Design review of an antibody Fv against a Staphylococcaceae globin

The starting design is an antibody Fv that sits against a largely helical face of a globin from Staphylococcaceae. Structures and outcomes alike are computed, so a prediction rather than an assay decides each verdict.

Target: MTSPYEAIGQEKLYAVIDRFYDYVKADDRINHLFPAELNETARKQKQFLTQFLGGPSLYTEEHGHPMLRMRHLPFQITPAARDAWLENMHRALDDFEIDEPVKNYIFERLSLTATHMVNTE

Starting design: VH: QVQLVQSGAEVKKPGASVKVSCKASGYTSTSDTDNWVRQAPGQGLEWMGEINLFLNTKYYDEKFQGRVTMTRDTSISTAYMELSRLRSDDTAVYYCARGDYSIGDYLEYWGQGTTVTVSS VL: DIQMTQSPSFLSASVGDRVTITCRASQSIGNYLAWYQQKPEKAPKRLIYKASNLDSGVPSRFSGSGSGTEFTLTISSLQPEDFATYYCQQTVGYPLTFGQGTKLEIK

Predicted starting complex, target first:
């Protein structure tokens, strides 16, 4: 069966991620959780989301296991921060032509992952 | 509710390999993880590794790196753990256990265990 | 690797006693901790997840607490069926390490 990665395609996925970080940079609710320059952050996110959505293991091949729970433990990830992250990702997904079922599936999986990273009230 | 049923006991000679199966029945989730844990006689629990199909990752404890392969055949809901180049201190009960990544990988469901005895 | 250290390693107590088992992590694990009970020749059974959440069907005399590096499992009134070995496990970082276990004997 077609993976979500195959359905959205690399070019469109990368464009969504670039647009997402444009939104994050401008969003004072969340931008303090990210470095001032987002080029490397976006590159790593492209690798991770490619793998996460069923594409090649680009993140693991360069960076090893993502260790998401460990990597997020030092940061205060509140429900408000999660909501801001998801809102910006939803906006970025909406900016491109993506089949609605594919977009909904991608967003649902990201919502589960983002919710699991919440560690602060 | 999930039930995990493992393959039967194995007796092996040093240098051989063993492949333990773990068949899942009942409801499962796309965020389920397959874990393998062993317990040598009179000893505590030792985590061996995990397959995470939600993230498309796997991790093997360094102690087993190069000797262990873990897989899942989703068409028959069966996980496998293969341990090669067996030695006497690999004698243990081997458990499969199922976690859920979206909740935190706490091992909710356990198989009944498979005894592997390695003796010359 | 994150080391999980349980204390005590062995514990003998009477029916009705309050029992506390401690688990310490070598670095902060937030609340990513589970407790398991294992009876002789049986698979482990999860009692508690996320440090303090009781599994369905686990008696209310069991409770868990803690965050960061120090965690406790408490049995408020020990029963004969609580004879078992208890393990903690962290799930924040790989490998997902267990504590060495606490063997609880009933007098």
């Amino acid at each position: 069966m077609t993976s979500p990665y195959e359905a959205i395609g690399q070019e469109k996925l990368y464009a969504v991620i670039d647009r997402f970080y444009d939104y994050v940079k401008a969003d004072d609710r969340i931008n303090h959780l990210f470095p001032a320059e987002l080029n490397e952050t976006a590159r790593k996110q492209k690798q991770f989301l490619t793998q996460f959505l069923g594409g090649p293991s680009l993140y693991t091949e360069e960076h090893g296991h993502p260790m998401l729970r460990m990597r997020h433990l030092p940061f205060q990830i509140t429900p408000a921060a999660r909501d801001a992250w998801l809102e910006n990702m939803h906006r970025a997904l909406d900016d491109f032509e993506i089949d609605e079922p594919v977009k909904n599936y991608i967003f649902e999986r990201l919502s589960l992952t983002a919710t699991h990273m919440v560690n602060t009230e | 509710q999930v039930q995990l049923v493992q393959s039967g006991a194995e007796v092996k000679k040093p240098g051989a390999s063993v492949k333990v199966s773990c068949k899942a029945s009942g409801y499962t989730s796309t965020s389920d993880t397959d874990n393998w844990v062993r317990q040598a006689p009179g000893q505590g629990l030792e985590w061996m590794g995990e397959i995470n199909l939600f993230l498309n990752t796997k991790y093997y404890d360094e102690k087993f790196q190069g000797r262990v392969t873990m897989t899942r055949d989703t068409s028959i809901s069966t996980a496998y753990m293969e341990l090669s180049r067996l030695r006497s201190d690999d004698t243990a009960v081997y458990y499969c256990a199922r976690g859920d990544y979206s909740i935190g990988d706490y091992l909710e469901y356990w198989g009944q265990g498979t005894t592997v005895t390695v003796s010359s | 690797d994150i080391q999980m250290t349980q204390s005590p390693s062995f514990l003998s107590a009477s029916v009705g006693d309050r029992v506390t088992i401690t688990c310490r992590a070598s670095q902060s694990i937030g609340n990513y901790l589970a407790w398991y009970q294992q009876k002789p020749e049986k698979a482990p059974k999860r009692l508690i997840y996320k440090a303090s959440n009781l599994d369905s069907g686990v008696p209310s005399r069991f409770s868990g607490s803690g965050s960061g590096t120090e965690f406790t499992l408490t049995i408020s009134s020990l029963q004969p069926e609580d004879f078992a070995t208890y393990y903690c496990q962290q799930t924040v970082g790989y490998p997902l390490t267990f504590g060495q276990g606490t063997k609880l004997e009933i007098k």

H: and L: mark the binder's heavy and light chains, and unprefixed residues belong to the target. Numbering is sequential along each chain.

CDR-H2 supplies a hydrophobic patch, with H:Phe54 against Phe52 and Arg109, and H:Leu55 among Phe48, Phe52 and Leu68. Nearby, H:Thr57, H:Tyr59 and L:Tyr94 cover the loop from His65 to Met67. CDR-H3 reaches His116 and forms a salt bridge from H:Asp105 to Arg69, while the light chain gathers around Arg69 and Met70. Each variant is made from and compared with the reference, the best design so far.

The first variant combines H:F54R with L:G30Y. The phenylalanine meets Phe52 and hydrogen-bonds through its backbone to Arg109, while the glycine grazes Leu73. The calculation strongly disfavors the pair and cannot place the binder reliably. A charge beside Phe52 or a bulky ring beside Leu73 could be responsible.

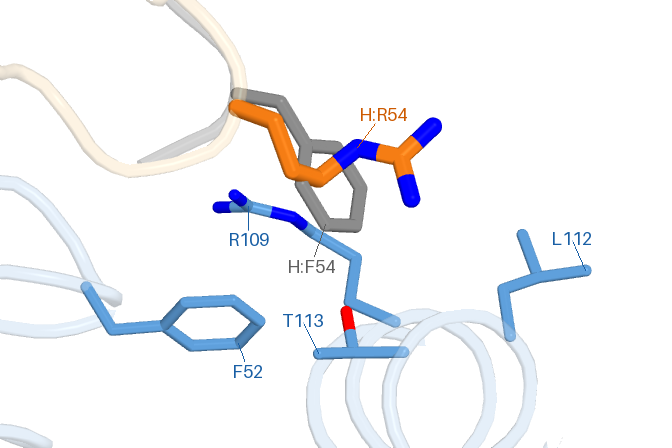
H:F54R is shown near Phe52 and Arg109, with the old side chain gray, the new one orange and target residues blue. In every panel, a dashed line is a polar contact in that particular model; a bond that most other predictions lack is treated as absent in the text.

H:F54L replaces the same phenylalanine, together with H:G104R at a glycine lightly touching Arg69 and His116. The modelled interface improves, and both edits enter the reference. The leucine keeps Phe52 and Arg109 and adds Leu112, and the H:Leu53 backbone now bonds to Arg109, although some contacts with Gln51, Arg69 and His116 lapse. Leucine may fit this hydrophobic patch well, but H:Arg104, which finds no lasting partner, could contribute indirectly.

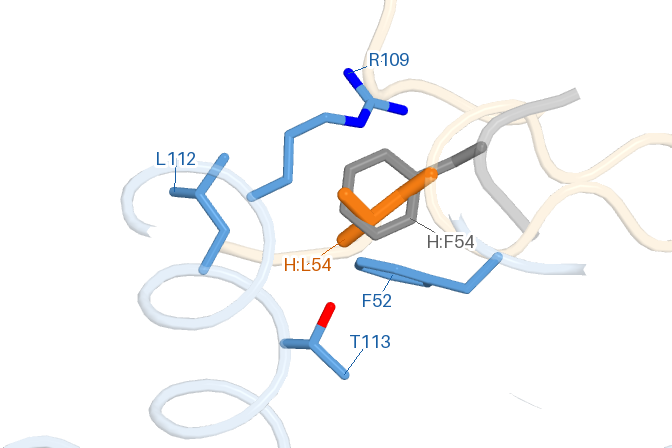
H:F54L is shown among Phe52, Arg109, Leu112 and Thr113.

H:N56L and H:D105Y replace an asparagine bonded to the Gln51 backbone and the aspartate paired with Arg69. This variant comes out behind in the prediction. The binder adopts a different pose, with H:Leu56 against Ile30, Leu33, Phe34, Ile77 and Trp85, and H:Tyr105 without a stable contact. The original polar pairings probably help set the binder's orientation.

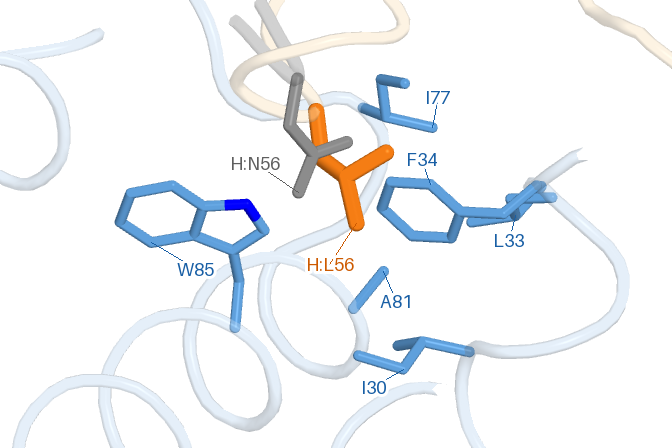
H:N56L is shown near Leu33, Phe34, Ile77 and Trp85, with the old binder laid onto the new pose.

H:N56H changes that asparagine again, while H:Y101E replaces a tyrosine that meets His116 with both ring and backbone. Together they are expected to hurt considerably. The histidine loses the Gln51 bond, and the glutamate keeps only the backbone bond to His116. New contacts elsewhere with Thr115 and His116 apparently cannot make up for these and other losses.

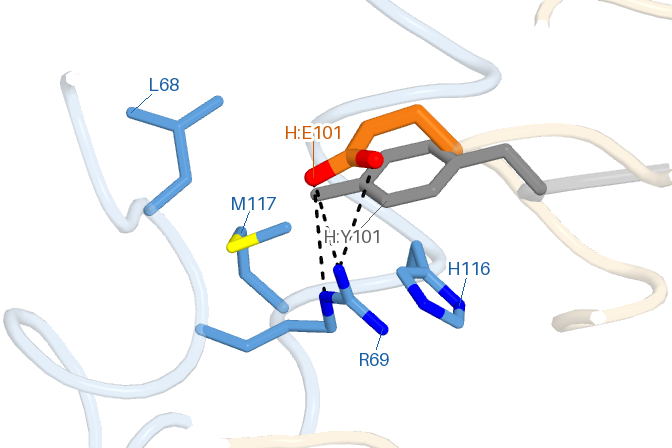
H:Y101E is shown with Leu68, Arg69, His116 and Met117.

H:Y59L and H:Y101P exchange the rings lying against His65 and Met67, and against His116, respectively. The modelled interface deteriorates sharply, leaving no dependable pose. Lost aromatic surface is a plausible cause, and proline may also distort CDR-H3.

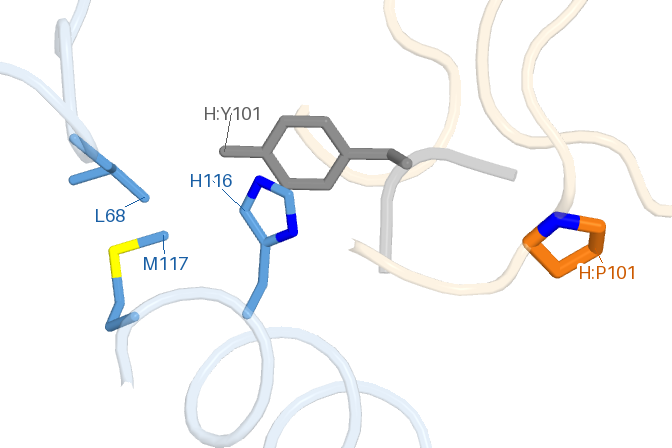
H:Y101P is overlaid on the reference pose near Leu68, His116 and Met117.

H:N56K and H:T57Y alter neighbors: the asparagine bonded to Gln51, and a threonine that bonds to His65 and rests against Pro66. The variant falls far behind in the prediction, and its placement is uncertain. Short polar side chains may suit this close approach better than long or bulky ones.

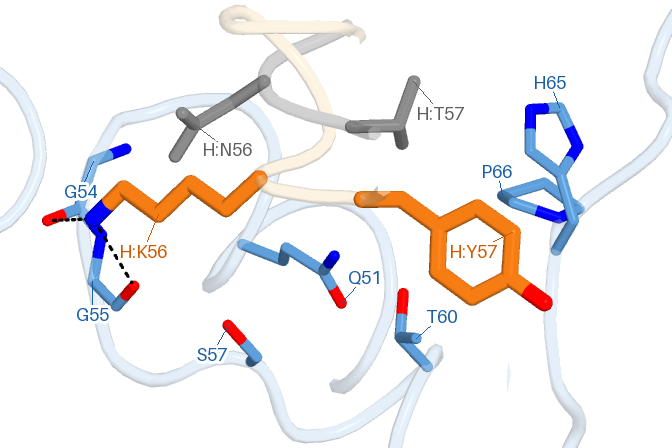
H:T57Y and H:N56K are shown with Gln51, Gly54, His65 and Pro66.

H:Y106G removes a ring at the fringe of Arg69, and L:K50Y removes a positive charge close to that arginine. The pair is heavily disfavored by the calculation, with no clear binding mode. Relieving charge repulsion is reasonable chemistry, but glycine may loosen CDR-H3, or the new tyrosine may crowd it.

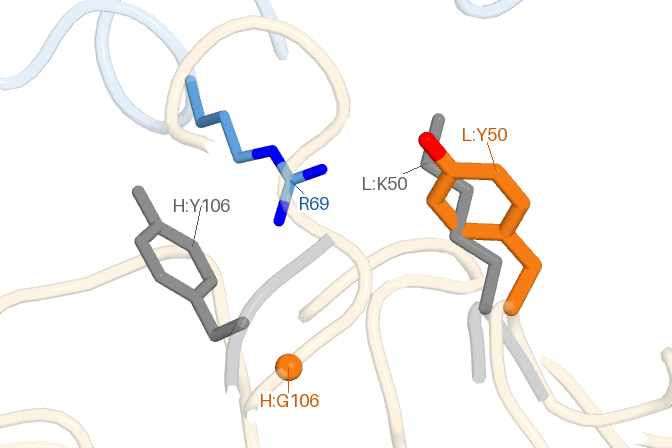
L:K50Y and H:Y106G are overlaid on the reference pose beside Arg69.

H:L53I changes a residue whose backbone bonds to Arg109, and L:Y32V replaces a ring spanning Arg69 and Leu73. The modelled interface deteriorates greatly. The Arg109 bond disappears, valine reaches only Arg69, and H:Asn56 loses its bond to Gln51. Branching near the backbone may disturb CDR-H2, while valine seems too short to stand in for the ring.

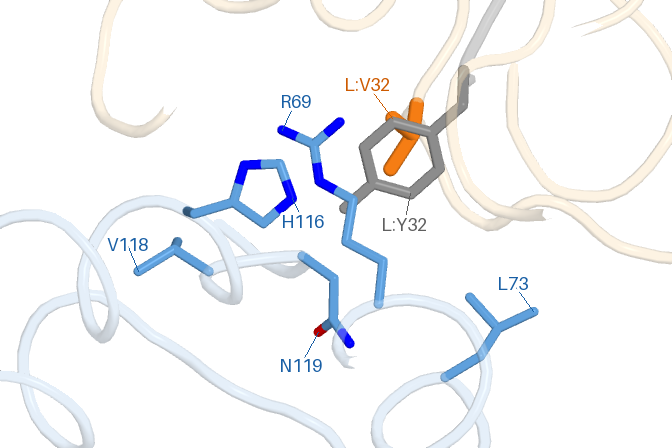
L:Y32V is shown with Arg69, Leu73, His116 and Asn119.

H:L54F restores phenylalanine where leucine meets Phe52, Arg109 and Leu112, and H:K58I replaces a lysine that skims His65. The prediction is essentially unchanged, so the reference stays. The ring contacts Phe52, Leu112 and Thr113, while the isoleucine has no persistent partner. This cautions against crediting the earlier gain to leucine alone.

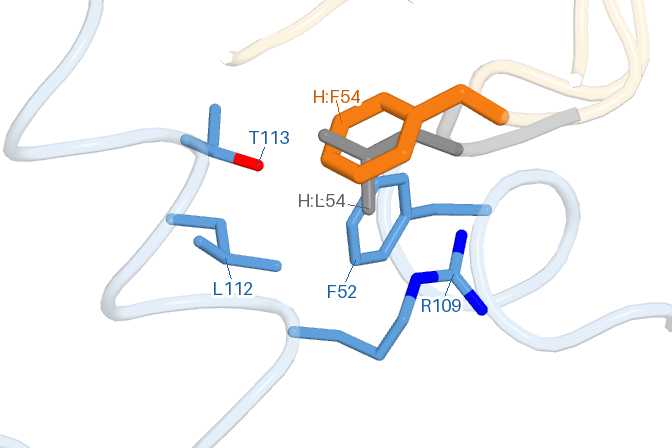
H:L54F is shown among Phe52, Arg109, Leu112 and Thr113.

H:L55S and L:Y32L replace the leucine nestled among Phe48, Phe52 and Leu68 and the tyrosine over Arg69 and Leu73. These edits are expected to hurt badly, and no reliable pose emerges. Serine is probably too small and polar for that hydrophobic cluster, though losing the tyrosine may matter too.

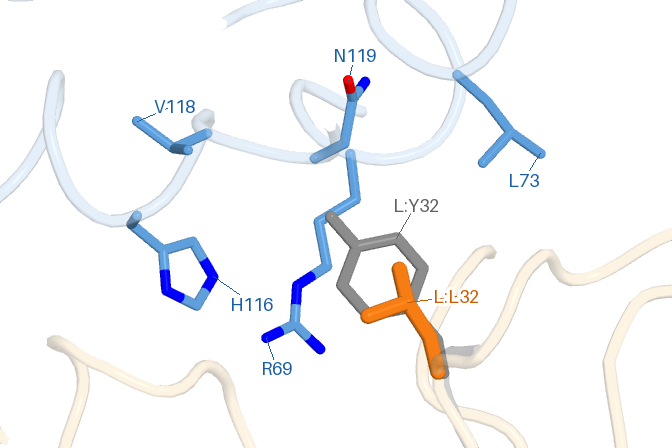
L:Y32L is overlaid on the reference pose near Arg69, Leu73 and Asn119.

H:S31I changes a serine with no regular target contact, and H:L54V shortens the leucine against Phe52, Arg109 and Leu112. The calculation rates the variant about level, and neither edit is kept. Valine retains Phe52 and makes a backbone bond to Arg109, while the isoleucine stays unengaged. Heavy position 54 appears to accept nonpolar side chains of several sizes.

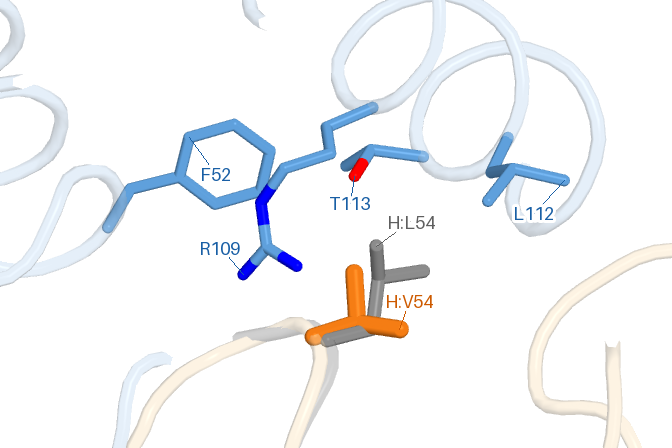
H:L54V is shown with Phe52, Arg109, Leu112 and Thr113.

H:L54Y and H:L55F enlarge both leucines around Phe52, the second of which also meets Phe48 and Leu68. The variant is disfavored by the calculation. The tyrosine bonds to Thr113 and the phenylalanine reaches Pro66, but H:Thr57 loses its packing with Pro66, as does H:Tyr59 with His65. The larger rings may gain contacts at their neighbors' expense.

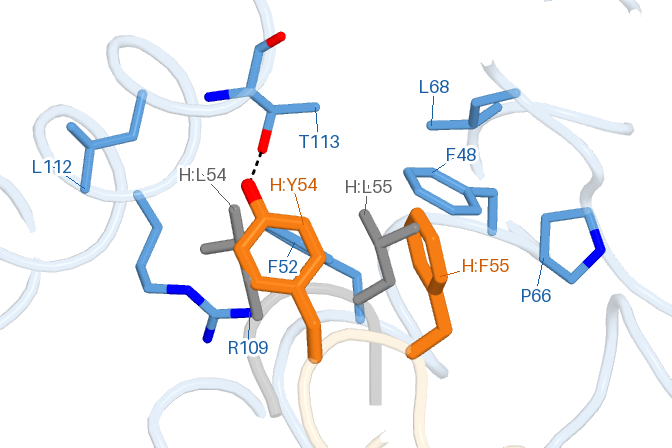
H:L55F and H:L54Y are shown with Phe48, Phe52, Pro66, Leu68 and Thr113.

H:N56T and H:D105Y revisit the hydrogen bond to Gln51 and the salt bridge to Arg69. The result trails far behind in the prediction, without a settled pose. Tyrosine cannot supply the charge, and threonine, though polar, may lack asparagine's reach.

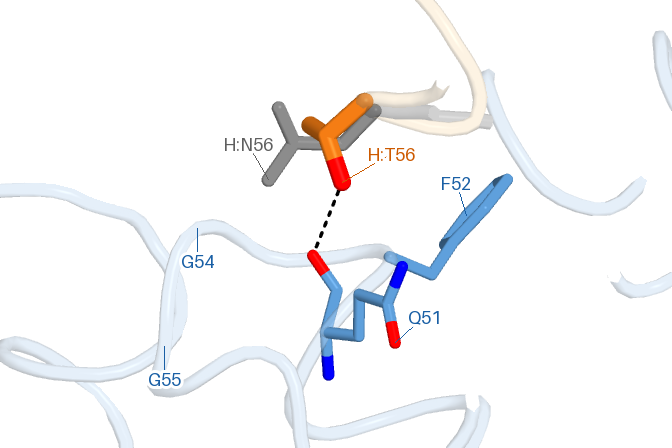
H:N56T is shown with Gln51, Phe52, Gly54 and Gly55.

L:Q27E and L:I29L alter CDR-L1 residues that only brush Met70 and Leu73, respectively. The modelled interface deteriorates severely, and the binder's position becomes uncertain. Such faint contacts do not explain the result, although a change in loop shape might.

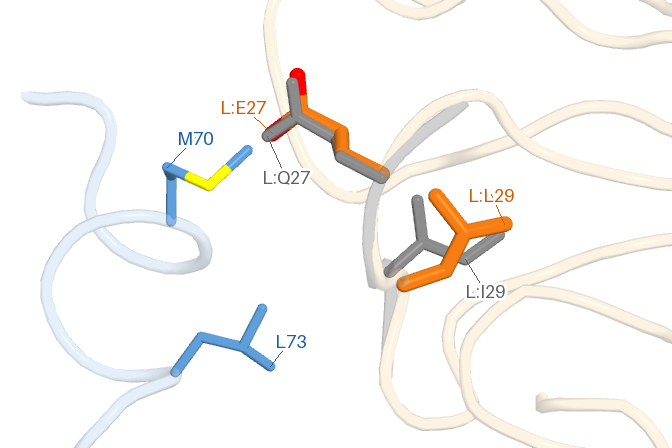
L:Q27E and L:I29L are overlaid on the reference pose beside Met70 and Leu73.

H:L53P replaces the leucine whose backbone bonds to Arg109, and L:G30L adds a side chain where glycine grazes Leu73. The pair is favored by the calculation and joins the reference. Proline keeps the Arg109 bond, and the new leucine lies against Leu73 and Asn119. Added hydrophobic contact and a stiffer CDR-H2 could each contribute.

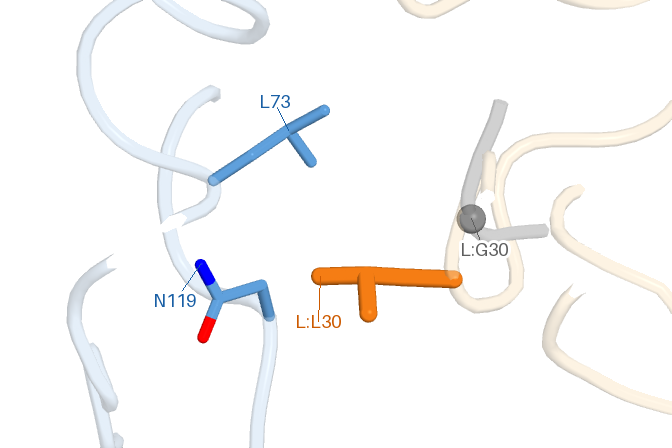
L:G30L is shown with Leu73 and Asn119.

H:Y106W enlarges a ring that now rests on His116, and L:Y94K replaces one against His65 and Met67. The variant comes out far behind in the prediction, with no trustworthy placement. Lysine probably covers that loop poorly, and tryptophan may be too large beside His116.

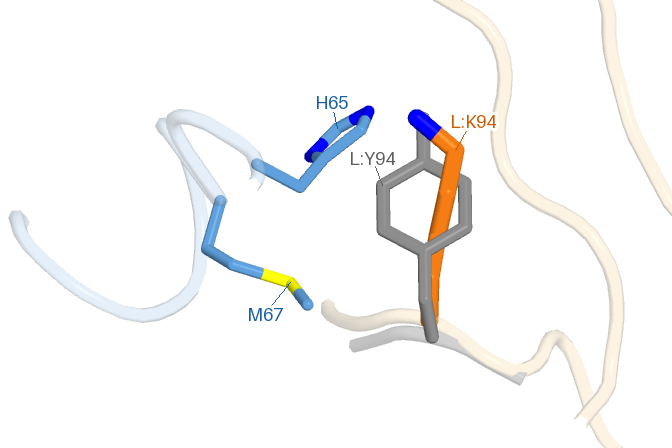
L:Y94K is overlaid on the reference pose near His65 and Met67.

H:L55F enlarges the leucine among Phe48, Phe52 and Leu68, while H:S102V replaces a serine that touches Leu112 and bonds to its backbone. The edits are expected to hurt greatly, and the pose is unresolved. Valine lacks the bonding hydroxyl, and phenylalanine may again crowd its site.

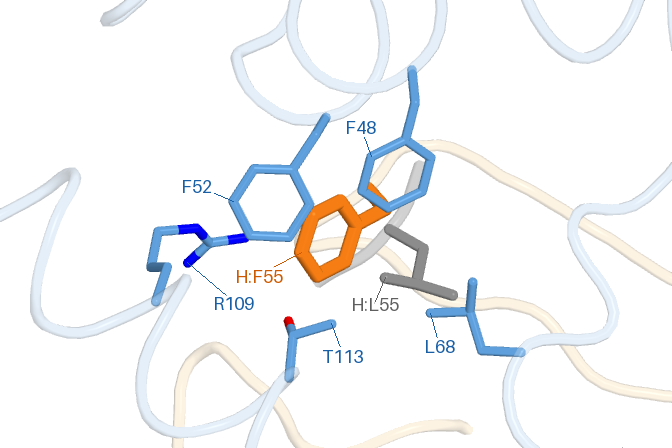
H:L55F is overlaid on the reference pose among Phe48, Phe52 and Leu68.

The best design overall carries H:L53P, H:F54L, H:G104R and L:G30L, and it comes out far ahead of the start in the prediction.

Final design: VH: QVQLVQSGAEVKKPGASVKVSCKASGYTSTSDTDNWVRQAPGQGLEWMGEINPLLNTKYYDEKFQGRVTMTRDTSISTAYMELSRLRSDDTAVYYCARGDYSIRDYLEYWGQGTTVTVSS VL: DIQMTQSPSFLSASVGDRVTITCRASQSILNYLAWYQQKPEKAPKRLIYKASNLDSGVPSRFSGSGSGTEFTLTISSLQPEDFATYYCQQTVGYPLTFGQGTKLEIK

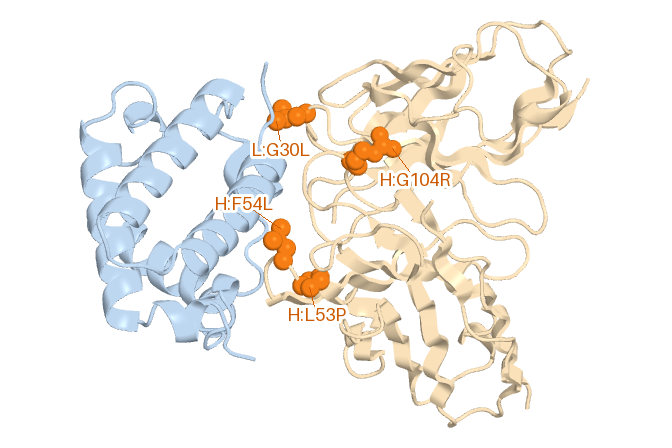
The final complex is shown with the target pale blue, the binder pale orange and the side chains that differ from the start as orange spheres.

Because the edits came in pairs, preferences at single positions remain inferences. The predictions favor nonpolar side chains around Phe52: leucine at heavy position 55, and leucine, phenylalanine or valine at 54, with the preceding proline or leucine offering its backbone to Arg109. They also favor L:Leu30 against Leu73 and Asn119. Tyrosines cover much of the remaining surface, with H:Tyr59 and L:Tyr94 at His65 and Met67, H:Tyr101 and H:Tyr106 at His116, and L:Tyr32 at Arg69 and Leu73.

Between these patches, the predictions favor short polar residues: H:Asn56 for the Gln51 backbone, H:Thr57 for His65, H:Ser102 for the Leu112 backbone and H:Asp105 for the charge of Arg69. They argue against replacing those partners, trading away the tyrosines, putting charged or polar groups beside Phe52, or enlarging H:Leu55.